Researcher: A lone tryptophan sits in a strand of the site on this target, a SAF domain-containing protein from Nocardiopsaceae, amid loops rich in charged residues.

The target is: MRVINLTPHEVRVVDEEARVIRTWPSAPRPARVEAARVPLRDLDGIPLMAERRTRAANLPEPRAGVWFIVSSVVSSAHPERGDLLVPSDLVRDGRGVVTACRSFVVVSDSVCGARPLPLASTAPG

The starting nanobody, numbered sequentially, is: QVQLQESGGGLVQAGGSLRLSCAASGSILSLYRVTWYRQAPGKQREWVATMLPSGTTDYASSVEGRFTLSRDNAKNTVYLQMNSLKPEDTAVYYCNLSRGPDLYWGQGTQVTVSS

Predicted structure:
């Protein structure tokens, strides 16, 4: 399996002791959501802008055996993709700057909203 | 090995309808995200619609309200019903099955909408 980091920053995964498990450098053309902003009427002197978000630029088509690391905004713009990893459980320094993550989130095909799980082994006898 | 066969394309006049089929063999189709893409000549392939294993569907804004996905588990087939067709819908339509990094493509079926 191959992992390609399409975020604009190095992705660093650490364990609970903050030791680096893996690092992926940013690819040359990070994926990004294109947005256009159109002015609207102001709200009591505060400019309001309509934002029209399109599909991500620079997001390659799915490739067999490849995971792509992307931002949550890119992942959300592409509900058809099951091959996207979003850095999660972020680690921040004292100034609030993200320096690492502890996990990836993948949109699961089998998890759609909240659903009750049946009790397993309700009668263990 | 999973194999996909698209069918149902053809020539139709604007305002008409077509139903595309994506039949799978070698695995159970309902375990996968089933996605239709299309590619017009000289353009990049674009996303059209996706059905999740749960049956939840989502559509590109350009086709929402006109195209409908459905699934027949007994035939292991997903359908794309295309109504109110426009010349800009002209493209080769591709079916894709995916689950994580595992994916399979069909060969495509041509849809041509004349004005």
């Amino acid at each position: 399996m191959r992992v390609i980091n399409l975020t604009p920053h190095e992705v660093r995964v650490v364990d609970e002791e903050a030791r680096v498990i893996r690092t992926w450098p940013s690819a040359p053309r990070p994926a990004r959501v294109e947005a256009a902003r159109v002015p609207l009427r102001d709200l009591d002197g505060i400019p309001l802008m309509a934002e029209r978000r399109t599909r991500a630029a620079n997001l390659p088509e799915p490739r067999a055996g490849v995971w792509f690391i992307v931002s949550s905004v890119v992942s959300s713009a592409h509900p058809e993709r099951g091959d996207l990893l979003v850095p999660s459980d972020l680690v921040r320094d004292g100034r609030g700057v993200v320096t690492a993550c502890r996990s990836f989130v993948v949109v699961s095909d089998s998890v759609c909203g909240a659903r009750p799980l049946p009790l397993a082994s309700t009668a263990p006898g | 090995q999973v194999q996909l066969q698209e069918s149902g394309g053809g020539l139709v006049q604007a305002g008409g309808s077509l139903r595309l089929s994506c039949a799978a063999s070698g695995s159970i189709l309902s375990l996968y995200r089933v996605t239709w893409y299309r590619q017009a000549p000289g353009k990049q392939r674009e996303w059209v619609a996706t059905m999740l294993p749960s049956g939840t569907t989502d559509y590109a804004s350009s086709v929402e309200g006109r195209f409908t996905l459905s699934r027949d588990n007994a035939k292991n087939t997903v359908y794309l019903q295309m109504n109110s067709l426009k010349p800009e819908d002209t493209a080769v339509y591709y079916c894709n099955l995916s689950r994580g990094p595992d994916l399979y493509w069909g060969q495509g079926t041509q849809v041509t909408v004349s004005s």

How do they meet?

Modeller: All structures and outcomes here are computed, not measured. The binder's CDR3 lies against that tryptophan, target W67, and the target's P62 to G65 loop. CDR1 and CDR2 face the target's P79 to G82 loop and D109, while framework R45 pairs with target E61.

Researcher: The first step is T56R+L103I. In CDR2, T56 has no steady contact; in CDR3, L103 rests on target P62, R63 and A64.

Modeller: The pair ranks higher and becomes the best design so far. I103 keeps those partners, R56 finds none, and binder R33 gains a hydrogen bond to the target's P79 backbone. Isoleucine may fit the loop better, though neither change is isolated.

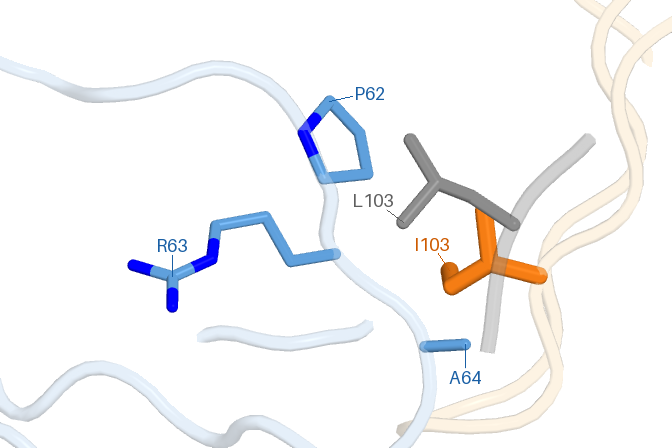
L103I beside target P62, R63 and A64, with the old side chain gray, the new one orange and target residues blue. Here and below, any dashes link polar atoms that lie close in one sampled model; a bond that most other predictions lack is treated as absent in the text.

Researcher: What about R33A+S98R? CDR1's R33 bonds to target P79 and lies against E80, R81 and G82; CDR3's S98 grazes E80.

Modeller: The predicted effect is strongly negative, with no reliable pose. Losing arginine's contacts or crowding position 98 could each be responsible.

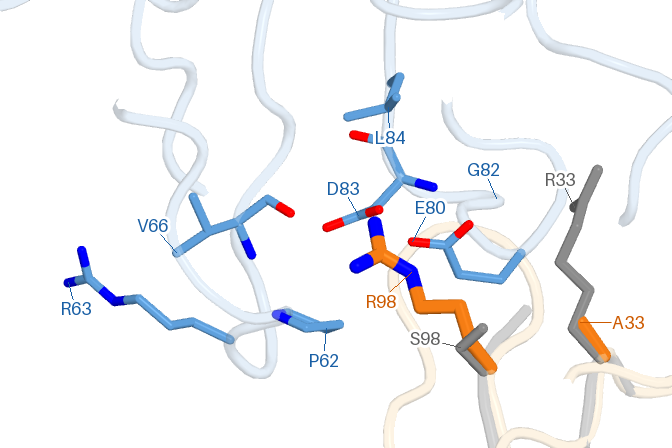
R33A+S98R laid onto the earlier pose, near target E80, G82 and D83.

Researcher: And S54D+G100D? CDR2's S54 brushes target D109 and V111, and CDR3's G100 makes a backbone hydrogen bond with target G82.

Modeller: This ranks far lower and cannot be placed confidently. Both new carboxylates would lie near target aspartates, so repulsion is plausible.

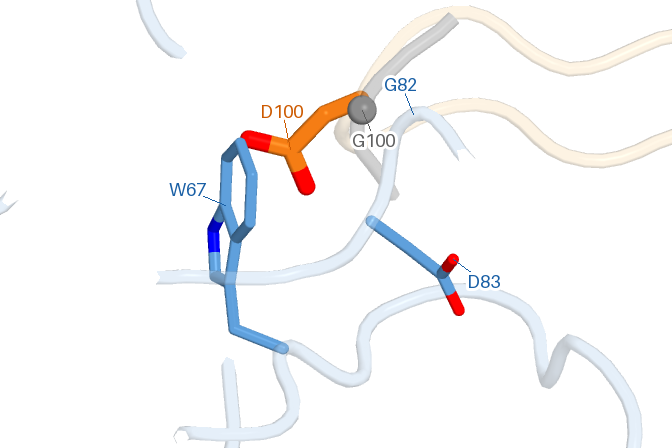
G100D laid onto the earlier pose, near target W67, G82 and D83.

Researcher: Next is L52F+D58S, both in CDR2. L52 skims target P79, and D58 rests against it.

Modeller: The design is predicted to bind more tightly, and both changes carry forward. F52 covers target P79 and E80, S58 loses contact, and binder R33 bonds to E80's backbone. The ring may supply broader packing, or removing an acid near E80 may help.

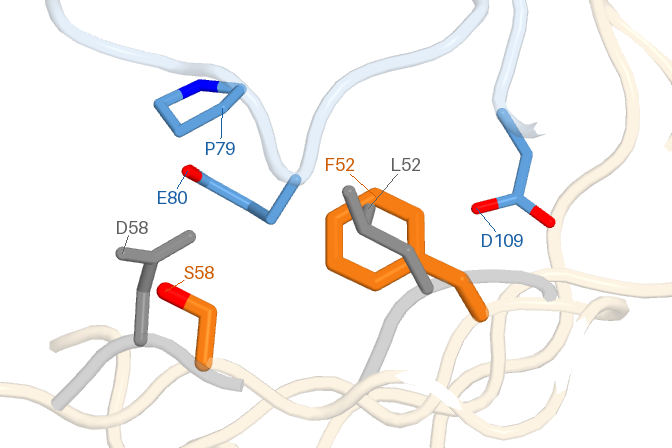
L52F+D58S with target P79, E80 and D109.

Researcher: What does I103Y do? I103 sits on target P62, R63 and A64.

Modeller: It is predicted to destabilize the complex greatly. Tyrosine keeps P62 and hydrogen-bonds to target D83 but leaves R63 and A64, while binder F52 loses target E80. The ring probably fits this loop poorly.

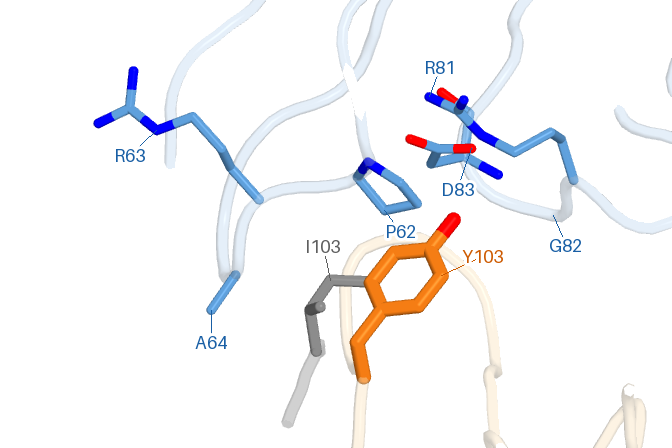
I103Y with target P62, R63, A64 and D83.

Researcher: How about R33Y? R33 bonds to the backbones of target E80 and V107 and lies along E80 to G82.

Modeller: That ranks lower. Tyrosine retains E80 and G82 but trades both bonds for one to target D109's backbone. Arginine's charge and multiple donors likely suit this acidic area better.

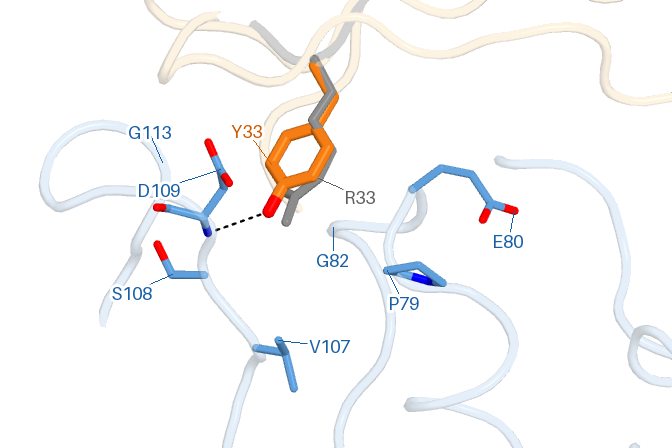
R33Y with target E80, G82, V107 and D109.

Researcher: Then G100E+P101A? G100 lightly touches target W67, G82 and D83. Its neighbor P101 contacts target M1, G65 and W67, with a backbone bond to G65.

Modeller: The pair is computed to be unfavorable. E100 meets W67, and A101 keeps the bond but loses M1. An acid near D83 or the loss of proline's rigidity could explain it.

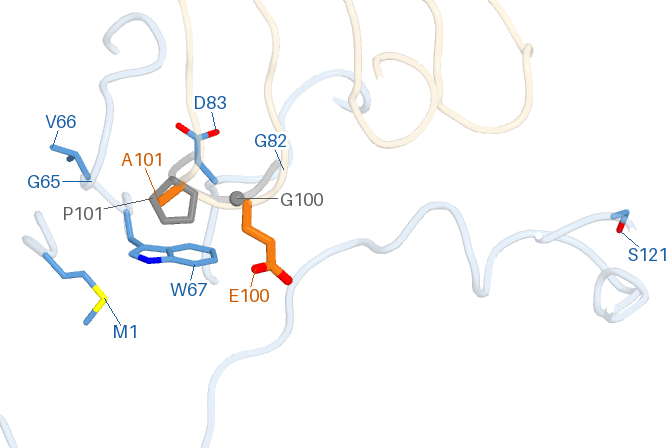
G100E+P101A with target M1, G65, W67 and D83.

Researcher: What of R56S+R99K? Neither R56 nor CDR3's R99 holds a steady contact.

Modeller: The ranking is essentially unchanged, and the best design so far stays. Neither replacement gains a partner, which may explain the tolerance.

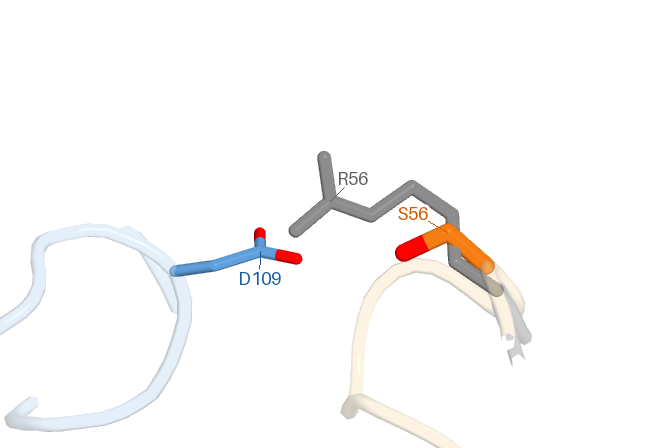
R56S near target D109.

Researcher: And P101D, replacing the proline against target M1, G65 and W67?

Modeller: Predicted binding is much weaker, without a dependable pose. A carboxylate probably suits this largely nonpolar patch badly.

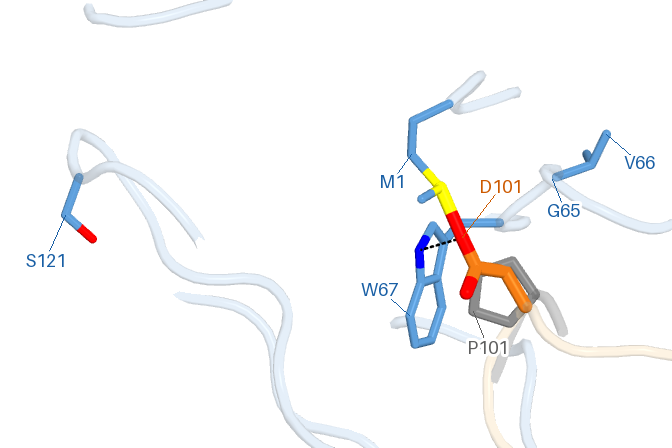
P101D with target M1, G65, V66 and W67.

Researcher: Now S98N. The serine has no lasting contact at this point.

Modeller: The predicted effect is strongly positive, making this the best design so far. N98 nestles against target G82 and hydrogen-bonds to its backbone and to D83, while binder W105 gains target P62. The amide apparently reaches partners that serine cannot.

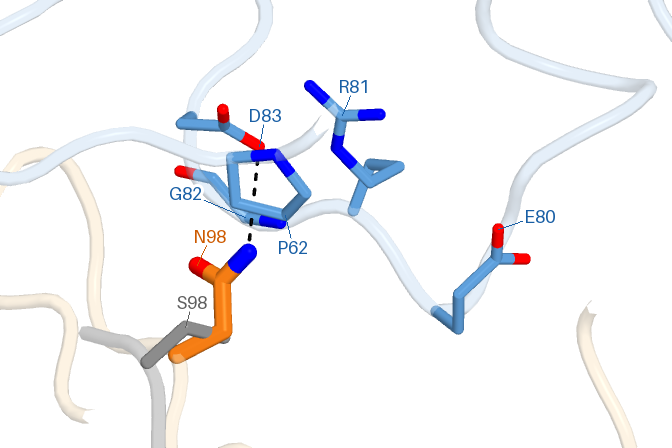
S98N with target E80, R81, G82 and D83.

Researcher: What about F52L+I103R? F52 now covers target P79, E80 and D109, and I103 covers P62 to A64.

Modeller: It ranks much lower. L52 keeps only D109; R103 bonds to P62's backbone but leaves A64. Binder N98 also loses its bond to target D83, so the disturbance seems to spread.

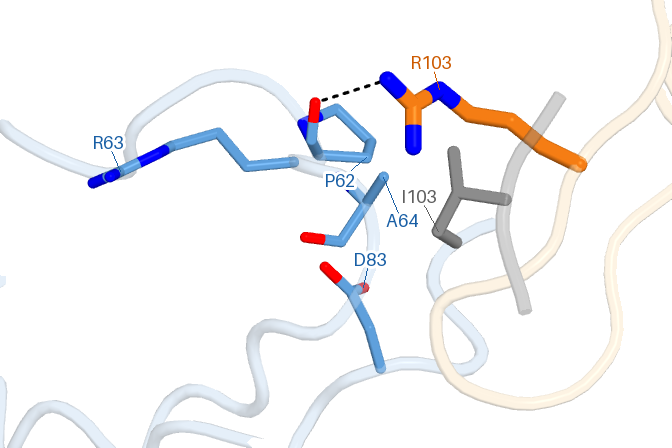
I103R with target P62, R63, A64 and D83.

Researcher: And F52L+I103L, from those same contacts?

Modeller: This is also computed to be very unfavorable. Target P79, E80 and A64 slip from these positions, and N98's bond goes again. Shape seems to matter beyond hydrophobicity, though the shared F52L could account for both results.

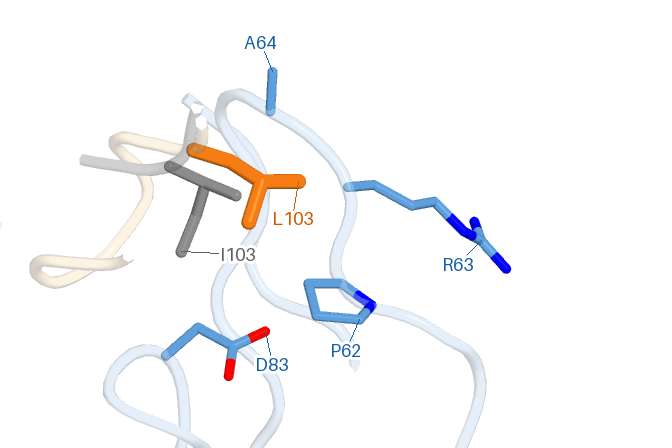
I103L with target P62, R63, A64 and D83.

Researcher: Next, R56S+G100N. R56 now forms a salt bridge with target D109, and G100 bonds to target G82's backbone.

Modeller: The pair is predicted to bind more weakly. Both interactions vanish, although N100 bonds to the backbones of target G65 and V66. Binder F52 and S54 lose contacts too, so the new bonds apparently cannot compensate.

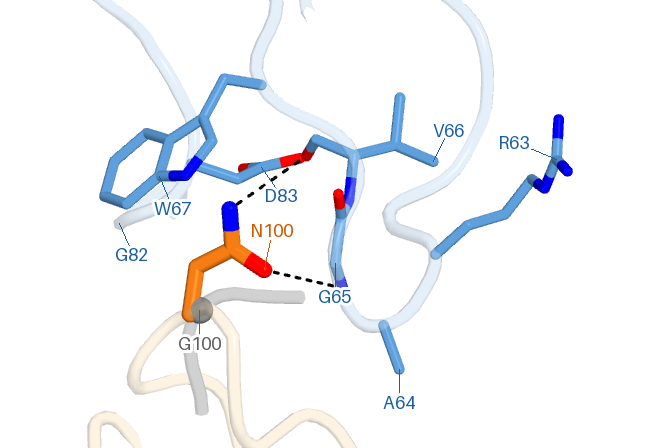
G100N with target G65, V66, W67, G82 and D83.

Researcher: How does L31M+G100K fare? CDR1's L31 has no steady partner, and G100 has its bond to target G82.

Modeller: It ranks far lower, with no trustworthy pose. Position 100 may lack room for side chains of either charge, though it is never changed alone.

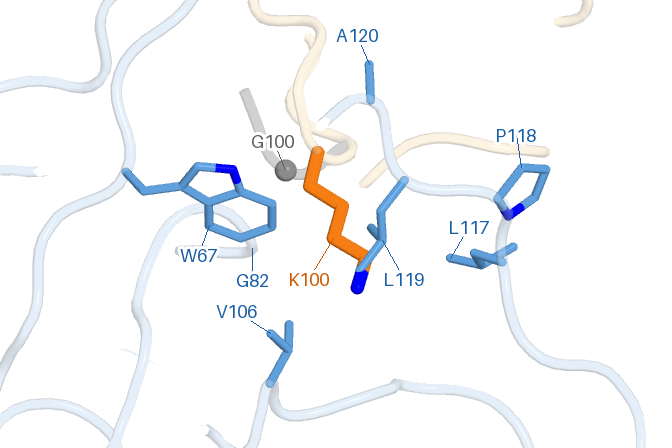
G100K laid onto the earlier pose, near target W67, G82 and P118.

Researcher: What about R99I? R99 only grazes target P118.

Modeller: The predicted effect is large and negative. Isoleucine meets target L117, but binder N98 loses its packing on G82 and bond to D83. A branched residue may distort CDR3, whereas lysine seemed tolerated earlier.

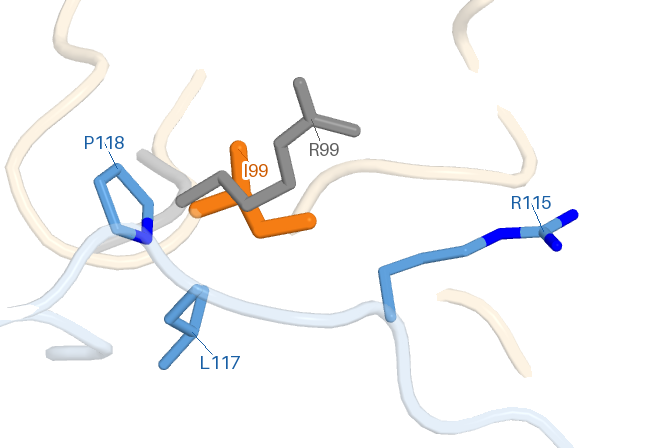
R99I with target R115, L117 and P118.

Researcher: And N96R? This CDR3 asparagine just brushes target P62.

Modeller: It is predicted to destabilize the complex severely. Arginine bonds to target E80's backbone but approaches positively charged R81. The pose shifts and N98 loses its D83 bond, perhaps through repulsion or crowding.

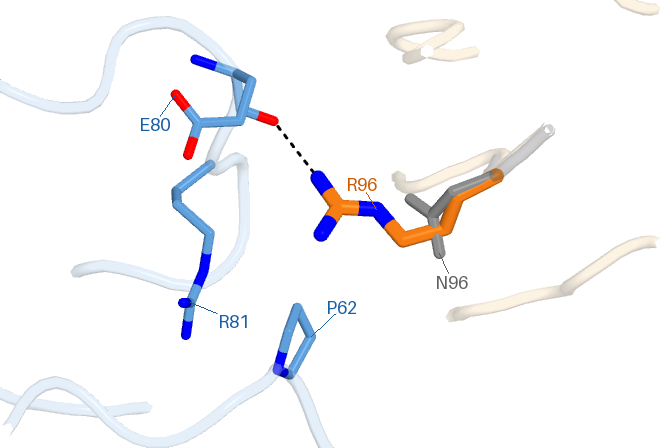
N96R near target P62, E80 and R81, with the old binder laid onto the new pose.

Researcher: Then N96L+R99I, where the old residues skim target P62 and P118 respectively?

Modeller: The design ranks much lower. L96 takes up P62 while binder W105 loses it, I99 has no steady partner, and N98's D83 bond disappears. R99I alone may be enough to explain this.

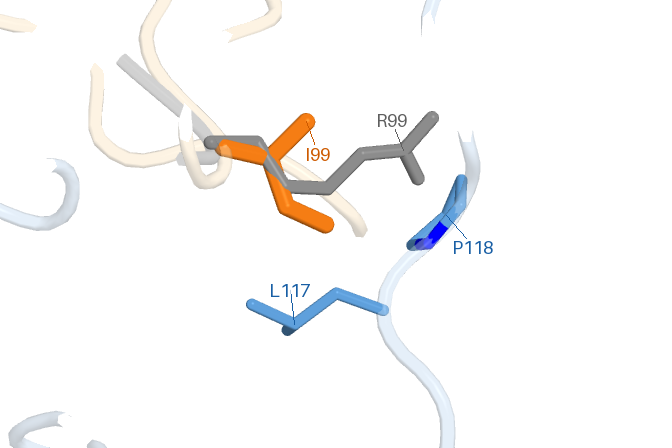
R99I near target L117 and P118.

Researcher: What about R33K+P101M? R33 bonds to the backbones of target P79 and V107 and lines E80 to G82; P101 lies on target G65 and W67.

Modeller: The pair is computed to be highly unfavorable. M101 adds target M1 and V66, while K33 bonds to P79 and R81 but loses V107 and G82. Lysine may not replace arginine's flat, bridging group, or methionine may loosen CDR3.

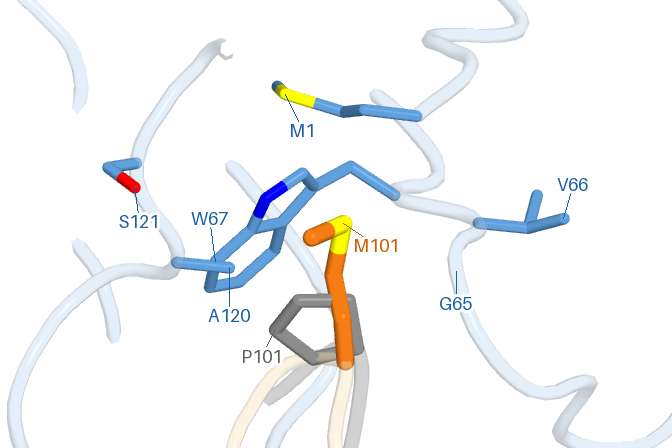
P101M with target M1, G65, V66 and W67.

Researcher: Which design is best overall?

Modeller: The one combining L52F, T56R, D58S, S98N and L103I, which ranks far above the start with a confidently predicted interface.

Its sequence is: QVQLQESGGGLVQAGGSLRLSCAASGSILSLYRVTWYRQAPGKQREWVATMFPSGRTSYASSVEGRFTLSRDNAKNTVYLQMNSLKPEDTAVYYCNLNRGPDIYWGQGTQVTVSS

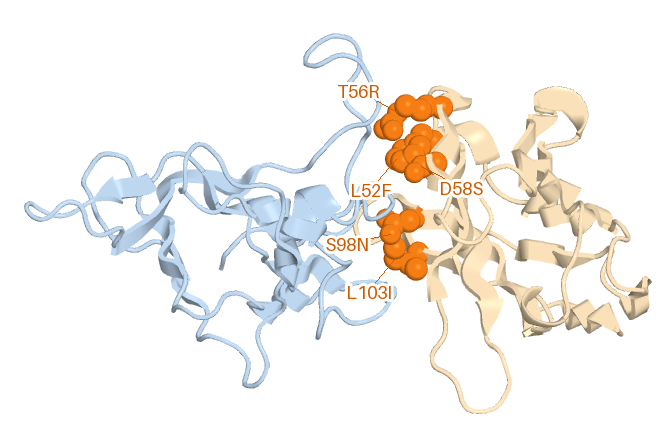
The final complex, with the target pale blue, the binder pale orange and side chains that differ from the start as orange spheres.

Researcher: So what does this target want from a binder?

Modeller: The predictions favor arginine at binder position 33 to bridge target backbone groups, and asparagine at 98 to bond with target G82 and D83. They favor G100 close to target G82, P101 against W67, and compact, branched I103 on the P62 to A64 loop.

In CDR2, the favored design lays aromatic F52 over target P79 and E80, with S54 and R56 engaging D109, though these changes and residues are not assessed singly. Framework R45, W47 and W105 add contacts with target E61, E80 and P62.

The predictions argue against acids at binder 100 and 101, bulk at 103, arginine at 96 and isoleucine at 99. A new contact seems to be worth little if it displaces N98's hydrogen bonds.